Nanobody design against an ArsR family transcriptional regulator

The target is an ArsR family transcriptional regulator from Candidatus Lokiarchaeota.

Target sequence: MSELTEKIADFLKVLSDQTRLEILELLKNGEKTSKDIQTTLDKSQSTVSQHLKRLYDEDLILFEEKDNLKYYKIKYYYIFKILSFIQSFVITLQKDKVRKLTEYDRYDTLT

Starting nanobody (each chain is numbered sequentially): QVQLQESGGGLVQAGGSLRLSCAASGNIRITKDMGWYRQAPGKEREFVAAIPGDGSTFYADSVKGRFTISRDNAKNTVYLQMNSLKPEDTAVYYCASPGQTYWGQGTQVTVSS

Co-folded model of the target and the binder:
Amino acid sequence: MSELTEKIADFLKVLSDQTRLEILELLKNGEKTSKDIQTTLDKSQSTVSQHLKRLYDEDLILFEEKDNLKYYKIKYYYIFKILSFIQSFVITLQKDKVRKLTEYDRYDTLT
Amino acid sequence: QVQLQESGGGLVQAGGSLRLSCAASGNIRITKDMGWYRQAPGKEREFVAAIPGDGSTFYADSVKGRFTISRDNAKNTVYLQMNSLKPEDTAVYYCASPGQTYWGQGTQVTVSS
Repeated sequence: MSELTEKIADFLKVLSDQTRLEILELLKNGEKTSKDIQTTLDKSQSTVSQHLKRLYDEDLILFEEKDNLKYYKIKYYYIFKILSFIQSFVITLQKDKVRKLTEYDRYDTLT
Repeated sequence: QVQLQESGGGLVQAGGSLRLSCAASGNIRITKDMGWYRQAPGKEREFVAAIPGDGSTFYADSVKGRFTISRDNAKNTVYLQMNSLKPEDTAVYYCASPGQTYWGQGTQVTVSS
């Protein structure tokens, strides 16, 4: 098993959380403190802190300290291009699922 | 030695335009995630625009439709075209390397009403 394959899997695990995806989107337009994130997402301090640490450890965000507060921000904006491709594919899969259910429901009424 | 040099700042009237340049030297690869940030007096440094290696562009909501980020790989230079400038755009503008490891010295933009 390659070391790169393991790192890809670890990276994907970081993206597989709804709260972490919401944090990334929140940081897209500028830096935020943990309190800003807690307030905006209606999440506890401990929950936000765990997710920020996870994102930080995977190099998706970084922070600067100003006036004794940590200001979190996006490290590489390319992450949003990656997420947009994933979003587009997820939408494709949902459209296929709806089409198949519609065909199945129509067939079911013939019996 | 990595160096980023911003230029093109100045005083401009509201509604005017400026074009900022960020020339990179040393081992910086501007074909990767480069960005522009700004800091007004008494405010946090905020994101303005980014241009990853594939040419995608990202903008803060406050500048969408008015600012355009671009790059010229031959000149190893990233640009920020700023149109329809407002007094709220007054700030020191900084260019940042990938991962925000290195920053330029900043260039002052002042928009008078």

All structures and effects on binding described here are computed, not measured by experiment.

1. Problem: If D33V, F58I and Q100E were the only differences from the starting binder, would predicted binding remain the same? Solution: No, it would decrease sharply, with no reliable pose. Originally, binder Asp33 in CDR1 hydrogen-bonds to the backbone of target Tyr77 and Tyr78, which valine's side chain cannot do. Binder Phe58 in CDR2 lies against target Lys28, Tyr77, Phe80 and Lys81, and Gln100 in CDR3 hydrogen-bonds to target Lys73 and Ile74. Any of the substitutions could be responsible.

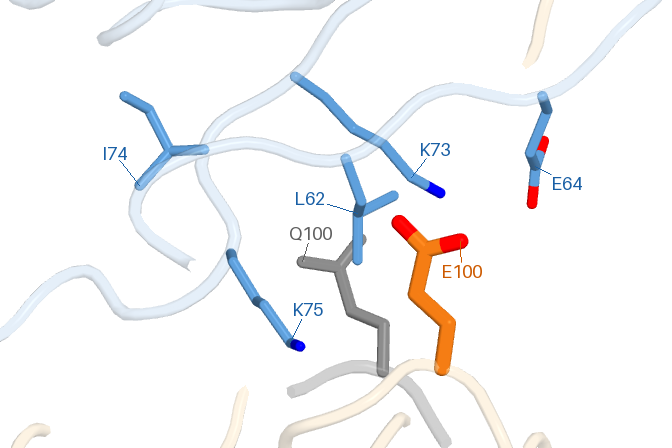
Q100E overlaid on the earlier pose near target Lys73 and Ile74, with the old side chain gray, the new one orange and target residues blue. The close-ups each come from a single predicted structure, whose polar contacts are dashed; the description keeps to bonds found in a majority of the models.

2. Problem: Comment on whether D33E favours or disfavours binding to the target. Solution: It favours predicted binding, and becomes the running best. Like aspartate, Glu33 rests against target Tyr76 and Tyr77 and hydrogen-bonds to the backbone of Tyr77 and Tyr78. These last two begin a helix, where exposed backbone NH groups suit a carboxylate. The longer side chain may seat the binder more comfortably, since framework Asp61 gains a hydrogen bond to target Asn29.

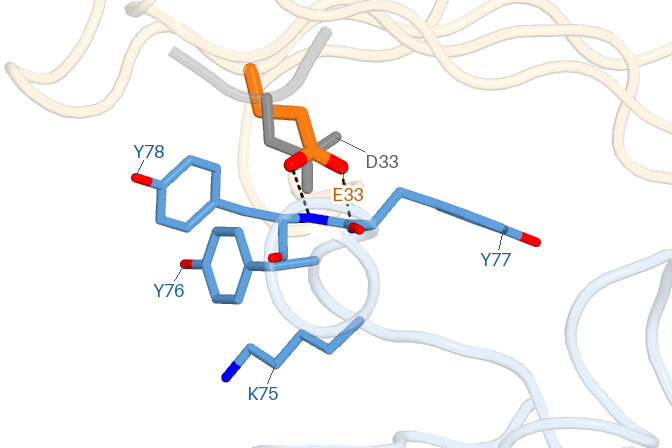
D33E beside target Tyr76, Tyr77 and Tyr78.

3. Problem: What does G99I do to binding? Solution: It greatly weakens predicted binding. Binder Gly99 in CDR3 only grazes target Leu62, Lys75 and Tyr76, yet isoleucine leaves no dependable pose. The loop may lack room for a branched side chain, or need glycine's flexibility.

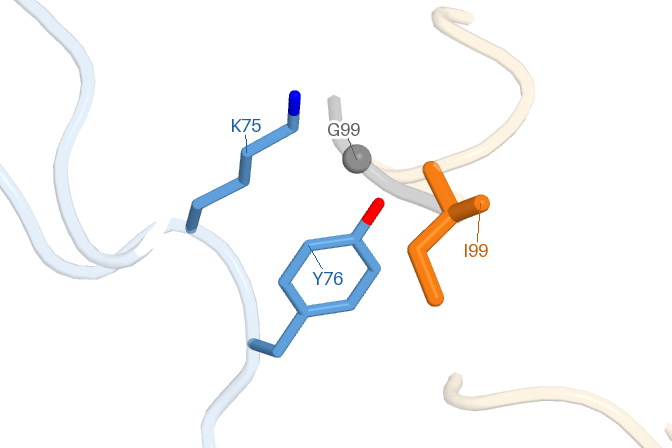
G99I near target Lys75 and Tyr76.

4. Problem: Would predicted binding remain the same with E33S and G99Y? Solution: No, it would fall steeply, and the binder finds no convincing placement. Serine removes the carboxylate facing the target helix, while tyrosine puts a large ring where glycine was. This trial cannot separate their effects.

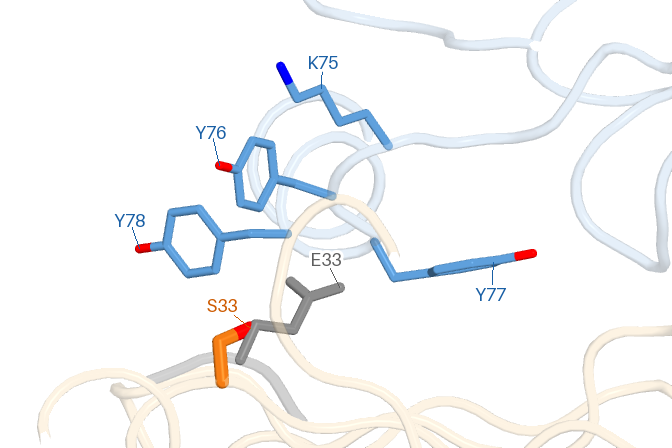
E33S overlaid on the earlier pose beside target Tyr76, Tyr77 and Tyr78.

5. Problem: Do A50K, F58S and G99M together favour or disfavour binding? Solution: They strongly disfavour it in the prediction, which yields no reliable pose. In the running best, CDR2 residues Ala50 and Phe58 both touch target Tyr77. Lysine may crowd that ring, serine gives up an aromatic surface, and methionine adds bulk at position 99, so the cause is unresolved.

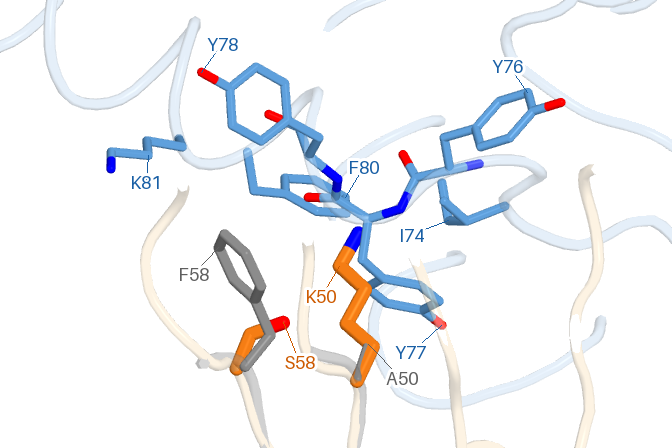
F58S and A50K overlaid on the earlier pose around target Tyr77, Phe80 and Lys81.

6. Problem: What do M34V, P52F and P98N do to binding? Solution: They strengthen predicted binding, and all are carried forward. Binder Pro52 in CDR2 reached only target Tyr78, whereas Phe52 also meets Tyr77 and Lys81. Position 34 in CDR1 makes no lasting target contact, and position 98 in CDR3 still only brushes target Tyr76. Broader hydrophobic contact at 52 is a plausible explanation, though it is not tested alone.

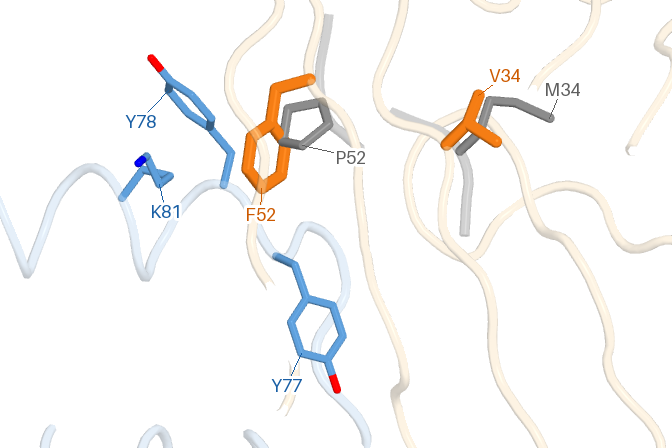
P52F and M34V, with target Tyr77, Tyr78 and Lys81.

7. Problem: If E33S were the only difference from the running best, would predicted binding remain the same? Solution: No, it would decrease. The binder still docks, but Ser33 loses glutamate's contact with target Tyr76 and Tyr77 and its hydrogen bonds to the helix backbone. Serine is probably too short to reach, and it lacks the negative charge.

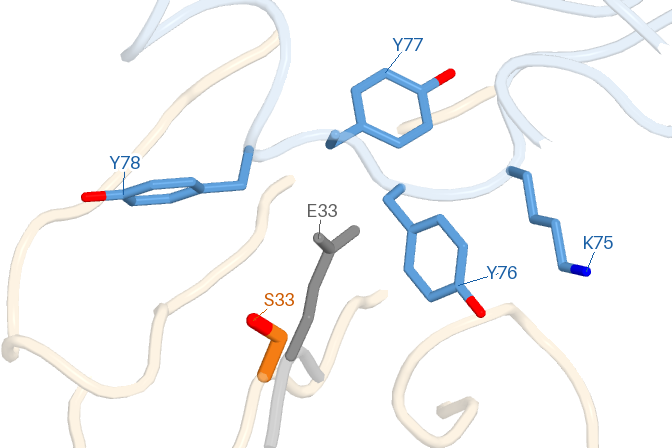
E33S beside target Tyr76, Tyr77 and Tyr78.

8. Problem: Comment on whether E33A favours or disfavours binding. Solution: It heavily disfavours predicted binding, leaving no trustworthy pose. Alanine's methyl group cannot accept the hydrogen bonds that Glu33 takes from the target backbone. Together with the serine result, this suggests that the carboxylate anchors the binder.

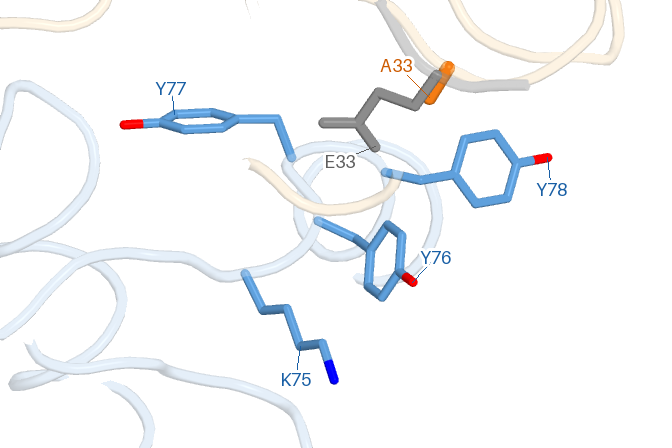
E33A overlaid on the earlier pose beside target Tyr76, Tyr77 and Tyr78.

9. Problem: What do R29W and F52L do to binding? Solution: They strengthen it in the model, giving a new running best. Binder Leu52 keeps phenylalanine's contacts with target Tyr77, Tyr78 and Lys81, so an aromatic ring appears unnecessary. Position 29 in CDR1 has no persistent target contact before or after. Elsewhere, binder Thr31 now meets target Tyr78, and framework Glu44 and Arg45 settle against target Lys66 and Glu64. The fit may be better, but neither substitution can take sole credit.

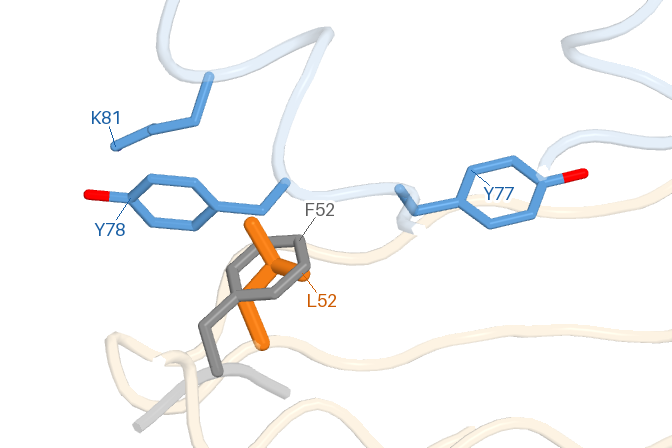
F52L against target Tyr77, Tyr78 and Lys81.

10. Problem: With T31N, L52F and G99N, would predicted binding remain the same? Solution: No, it would decrease. Binder Asn31 gives up threonine's contact with target Tyr78, while Phe52 touches the same residues as leucine. Asn99 gains contact with target Lys75 and a hydrogen bond to Tyr76, so position 99 can hold a side chain. However, the framework loses its packing against target Lys66 and Glu64, and the losses may outweigh the gains.

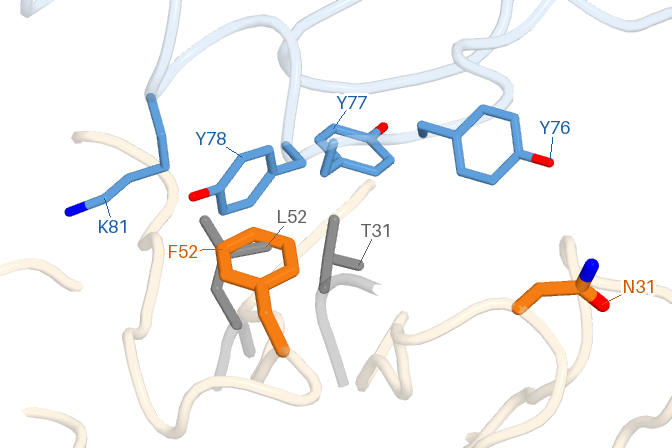
L52F and T31N near target Tyr76, Tyr77, Tyr78 and Lys81.

11. Problem: Does K32F favour or disfavour binding? Solution: It strongly disfavours predicted binding. Binder Lys32 in CDR1 has no stable target contact, and phenylalanine only skims target Tyr76 and Tyr78. Binder Thr31 and Arg45 lose their packing against target Tyr78 and Glu64. The ring may disturb the loop beside Glu33, though the contacts do not fully explain so large a drop.

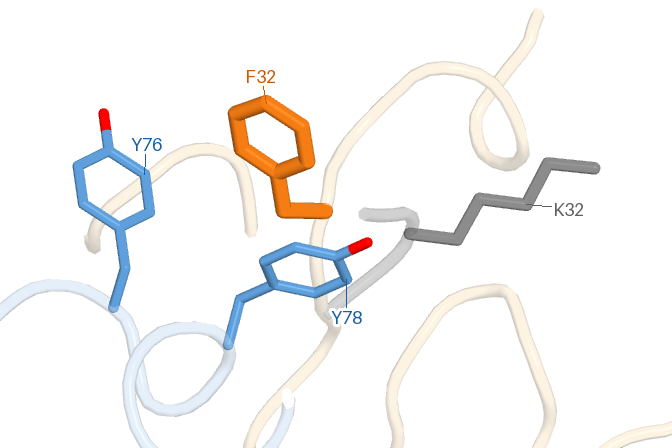
K32F near target Tyr76 and Tyr78.

12. Problem: What do I30L, V34M and N98P do to binding? Solution: Nothing notable; predicted binding holds steady, and the running best is kept. Binder positions 30 and 34 stay off the interface. Pro98 sits more firmly against target Tyr76 than asparagine did, but the Thr31 contact with target Tyr78 and the Gln100 hydrogen bond to target Lys73 disappear, perhaps offsetting this.

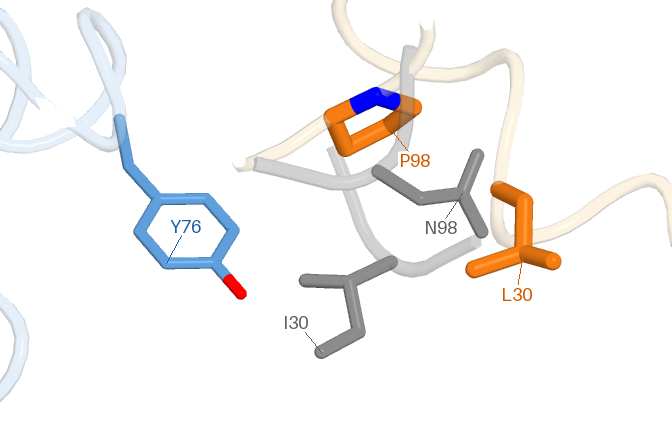
N98P and I30L, with target Tyr76.

13. Problem: If Y59D, N98D and G99Y were made together, would predicted binding remain the same? Solution: No, it would drop sharply, with no credible pose. Binder Tyr59 in CDR2 had hydrogen-bonded to target Asn29 through its own backbone, which aspartate could in principle also do. Bulk at 99 is a suspect, given the isoleucine result, but the two added negative charges may also matter.

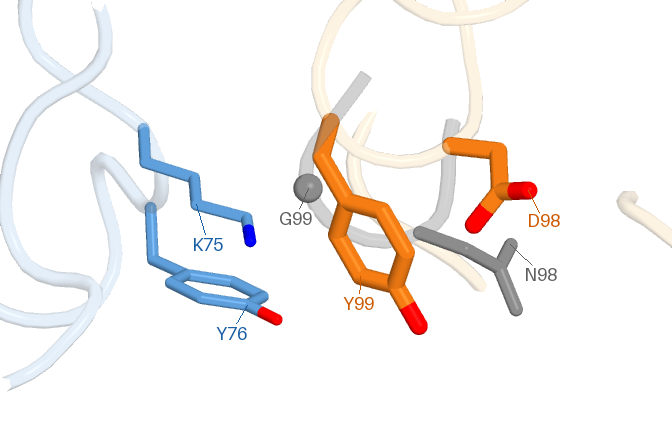
G99Y and N98D near target Lys75 and Tyr76.

14. Problem: Comment on whether F58M, N98Y and Q100W favour or disfavour binding. Solution: They greatly disfavour predicted binding, and no reliable pose emerges. Methionine replaces the binder ring lying against target Lys28, Tyr77 and Phe80. Two large aromatics also enter CDR3, one replacing Gln100, which touches target Leu62 and hydrogen-bonds to Lys73 and the Ile74 backbone. Lost contacts and crowding are both possible causes.

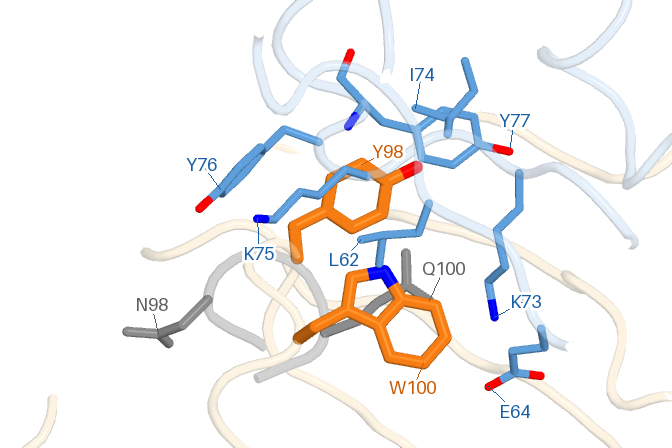
Q100W and N98Y overlaid on the earlier pose near target Leu62, Lys73, Ile74 and Tyr76.

15. Problem: What do T31V, E33D and L52P do to binding? Solution: They severely weaken predicted binding, leaving the placement uncertain. All three binder positions had engaged target Tyr78. Asp33 and Pro52 were compatible with docking in the starting binder, so their shorter reach may be costly only alongside later changes, or threonine's hydroxyl may matter.

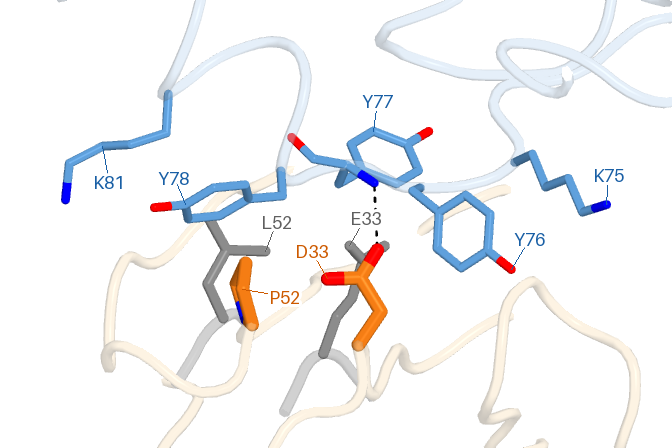
E33D and L52P overlaid on the earlier pose near target Tyr77, Tyr78 and Lys81.

16. Problem: If N98P were the only difference from the running best, would predicted binding remain the same? Solution: Yes, roughly, and Asn98 is retained. Proline again makes closer contact with target Tyr76, while binder Thr31 and Arg45 lose their packing against target Tyr78 and Glu64. An added contact need not improve the whole interface.

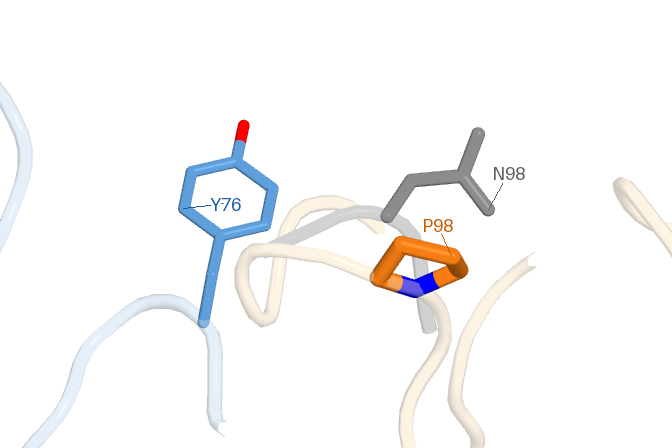
N98P beside target Tyr76.

17. Problem: Do W29F and Q100D favour or disfavour binding? Solution: They strongly disfavour predicted binding. Binder position 29 remains off the interface. Asp100 loses glutamine's contacts with target Leu62 and Ile74, bonding to Lys73 only through its own backbone, and the pose shifts. Aspartate is shorter and lacks the amide hydrogen-bond donor, which probably matters, although an indirect effect of W29F cannot be excluded.

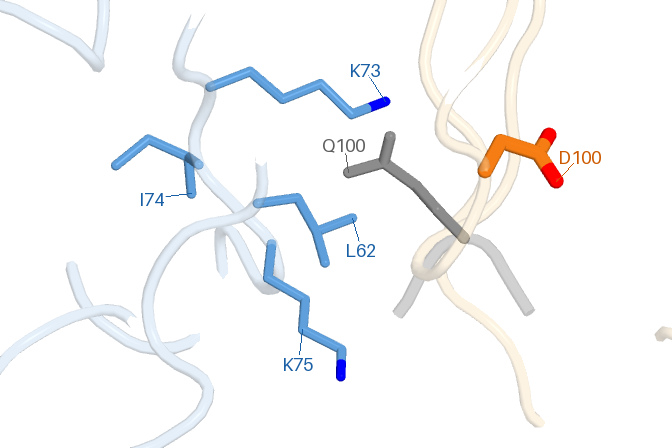
Q100D near target Leu62, Lys73 and Ile74.

The overall best is the design from trial 9, which differs from the start by R29W, D33E, M34V, P52L and P98N. Its predicted binding is far better than the starting binder's, with moderate confidence in the modelled interface.

Final sequence: QVQLQESGGGLVQAGGSLRLSCAASGNIWITKEVGWYRQAPGKEREFVAAILGDGSTFYADSVKGRFTISRDNAKNTVYLQMNSLKPEDTAVYYCASNGQTYWGQGTQVTVSS

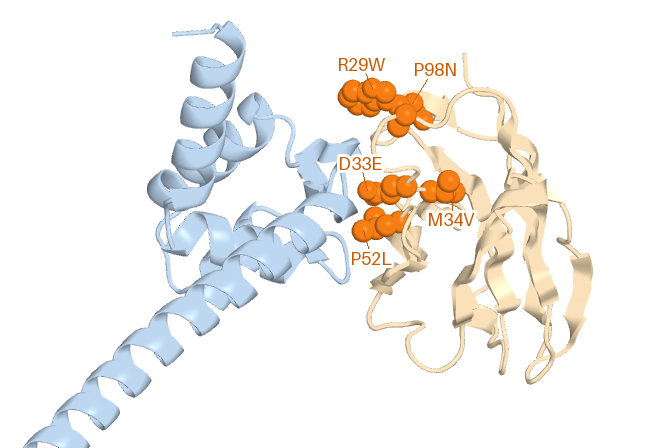
The final complex, with the target pale blue, the binder pale orange and side chains that differ from the start as orange spheres.

Against this target, the predictions favour a carboxylate at binder position 33, preferably glutamate, facing the helix start at target Tyr77 and Tyr78. They also favour hydrophobic cover around those rings, provided by binder Leu52, Phe58, Phe47 and Ala50, and a glutamine at 100 that hydrogen-bonds to the target strand at Lys73 and Ile74. The evidence for 52, 58 and 100 comes from combined substitutions, so it is less firm. Salt bridges from binder Asp54 to target Lys81 and from Arg45 to target Glu64 accompany this core, but are not tested directly.

The predictions argue against serine or alanine at binder position 33, phenylalanine at 32 and bulky side chains in place of Gly99. Position 98 accepts either asparagine or proline with little predicted difference.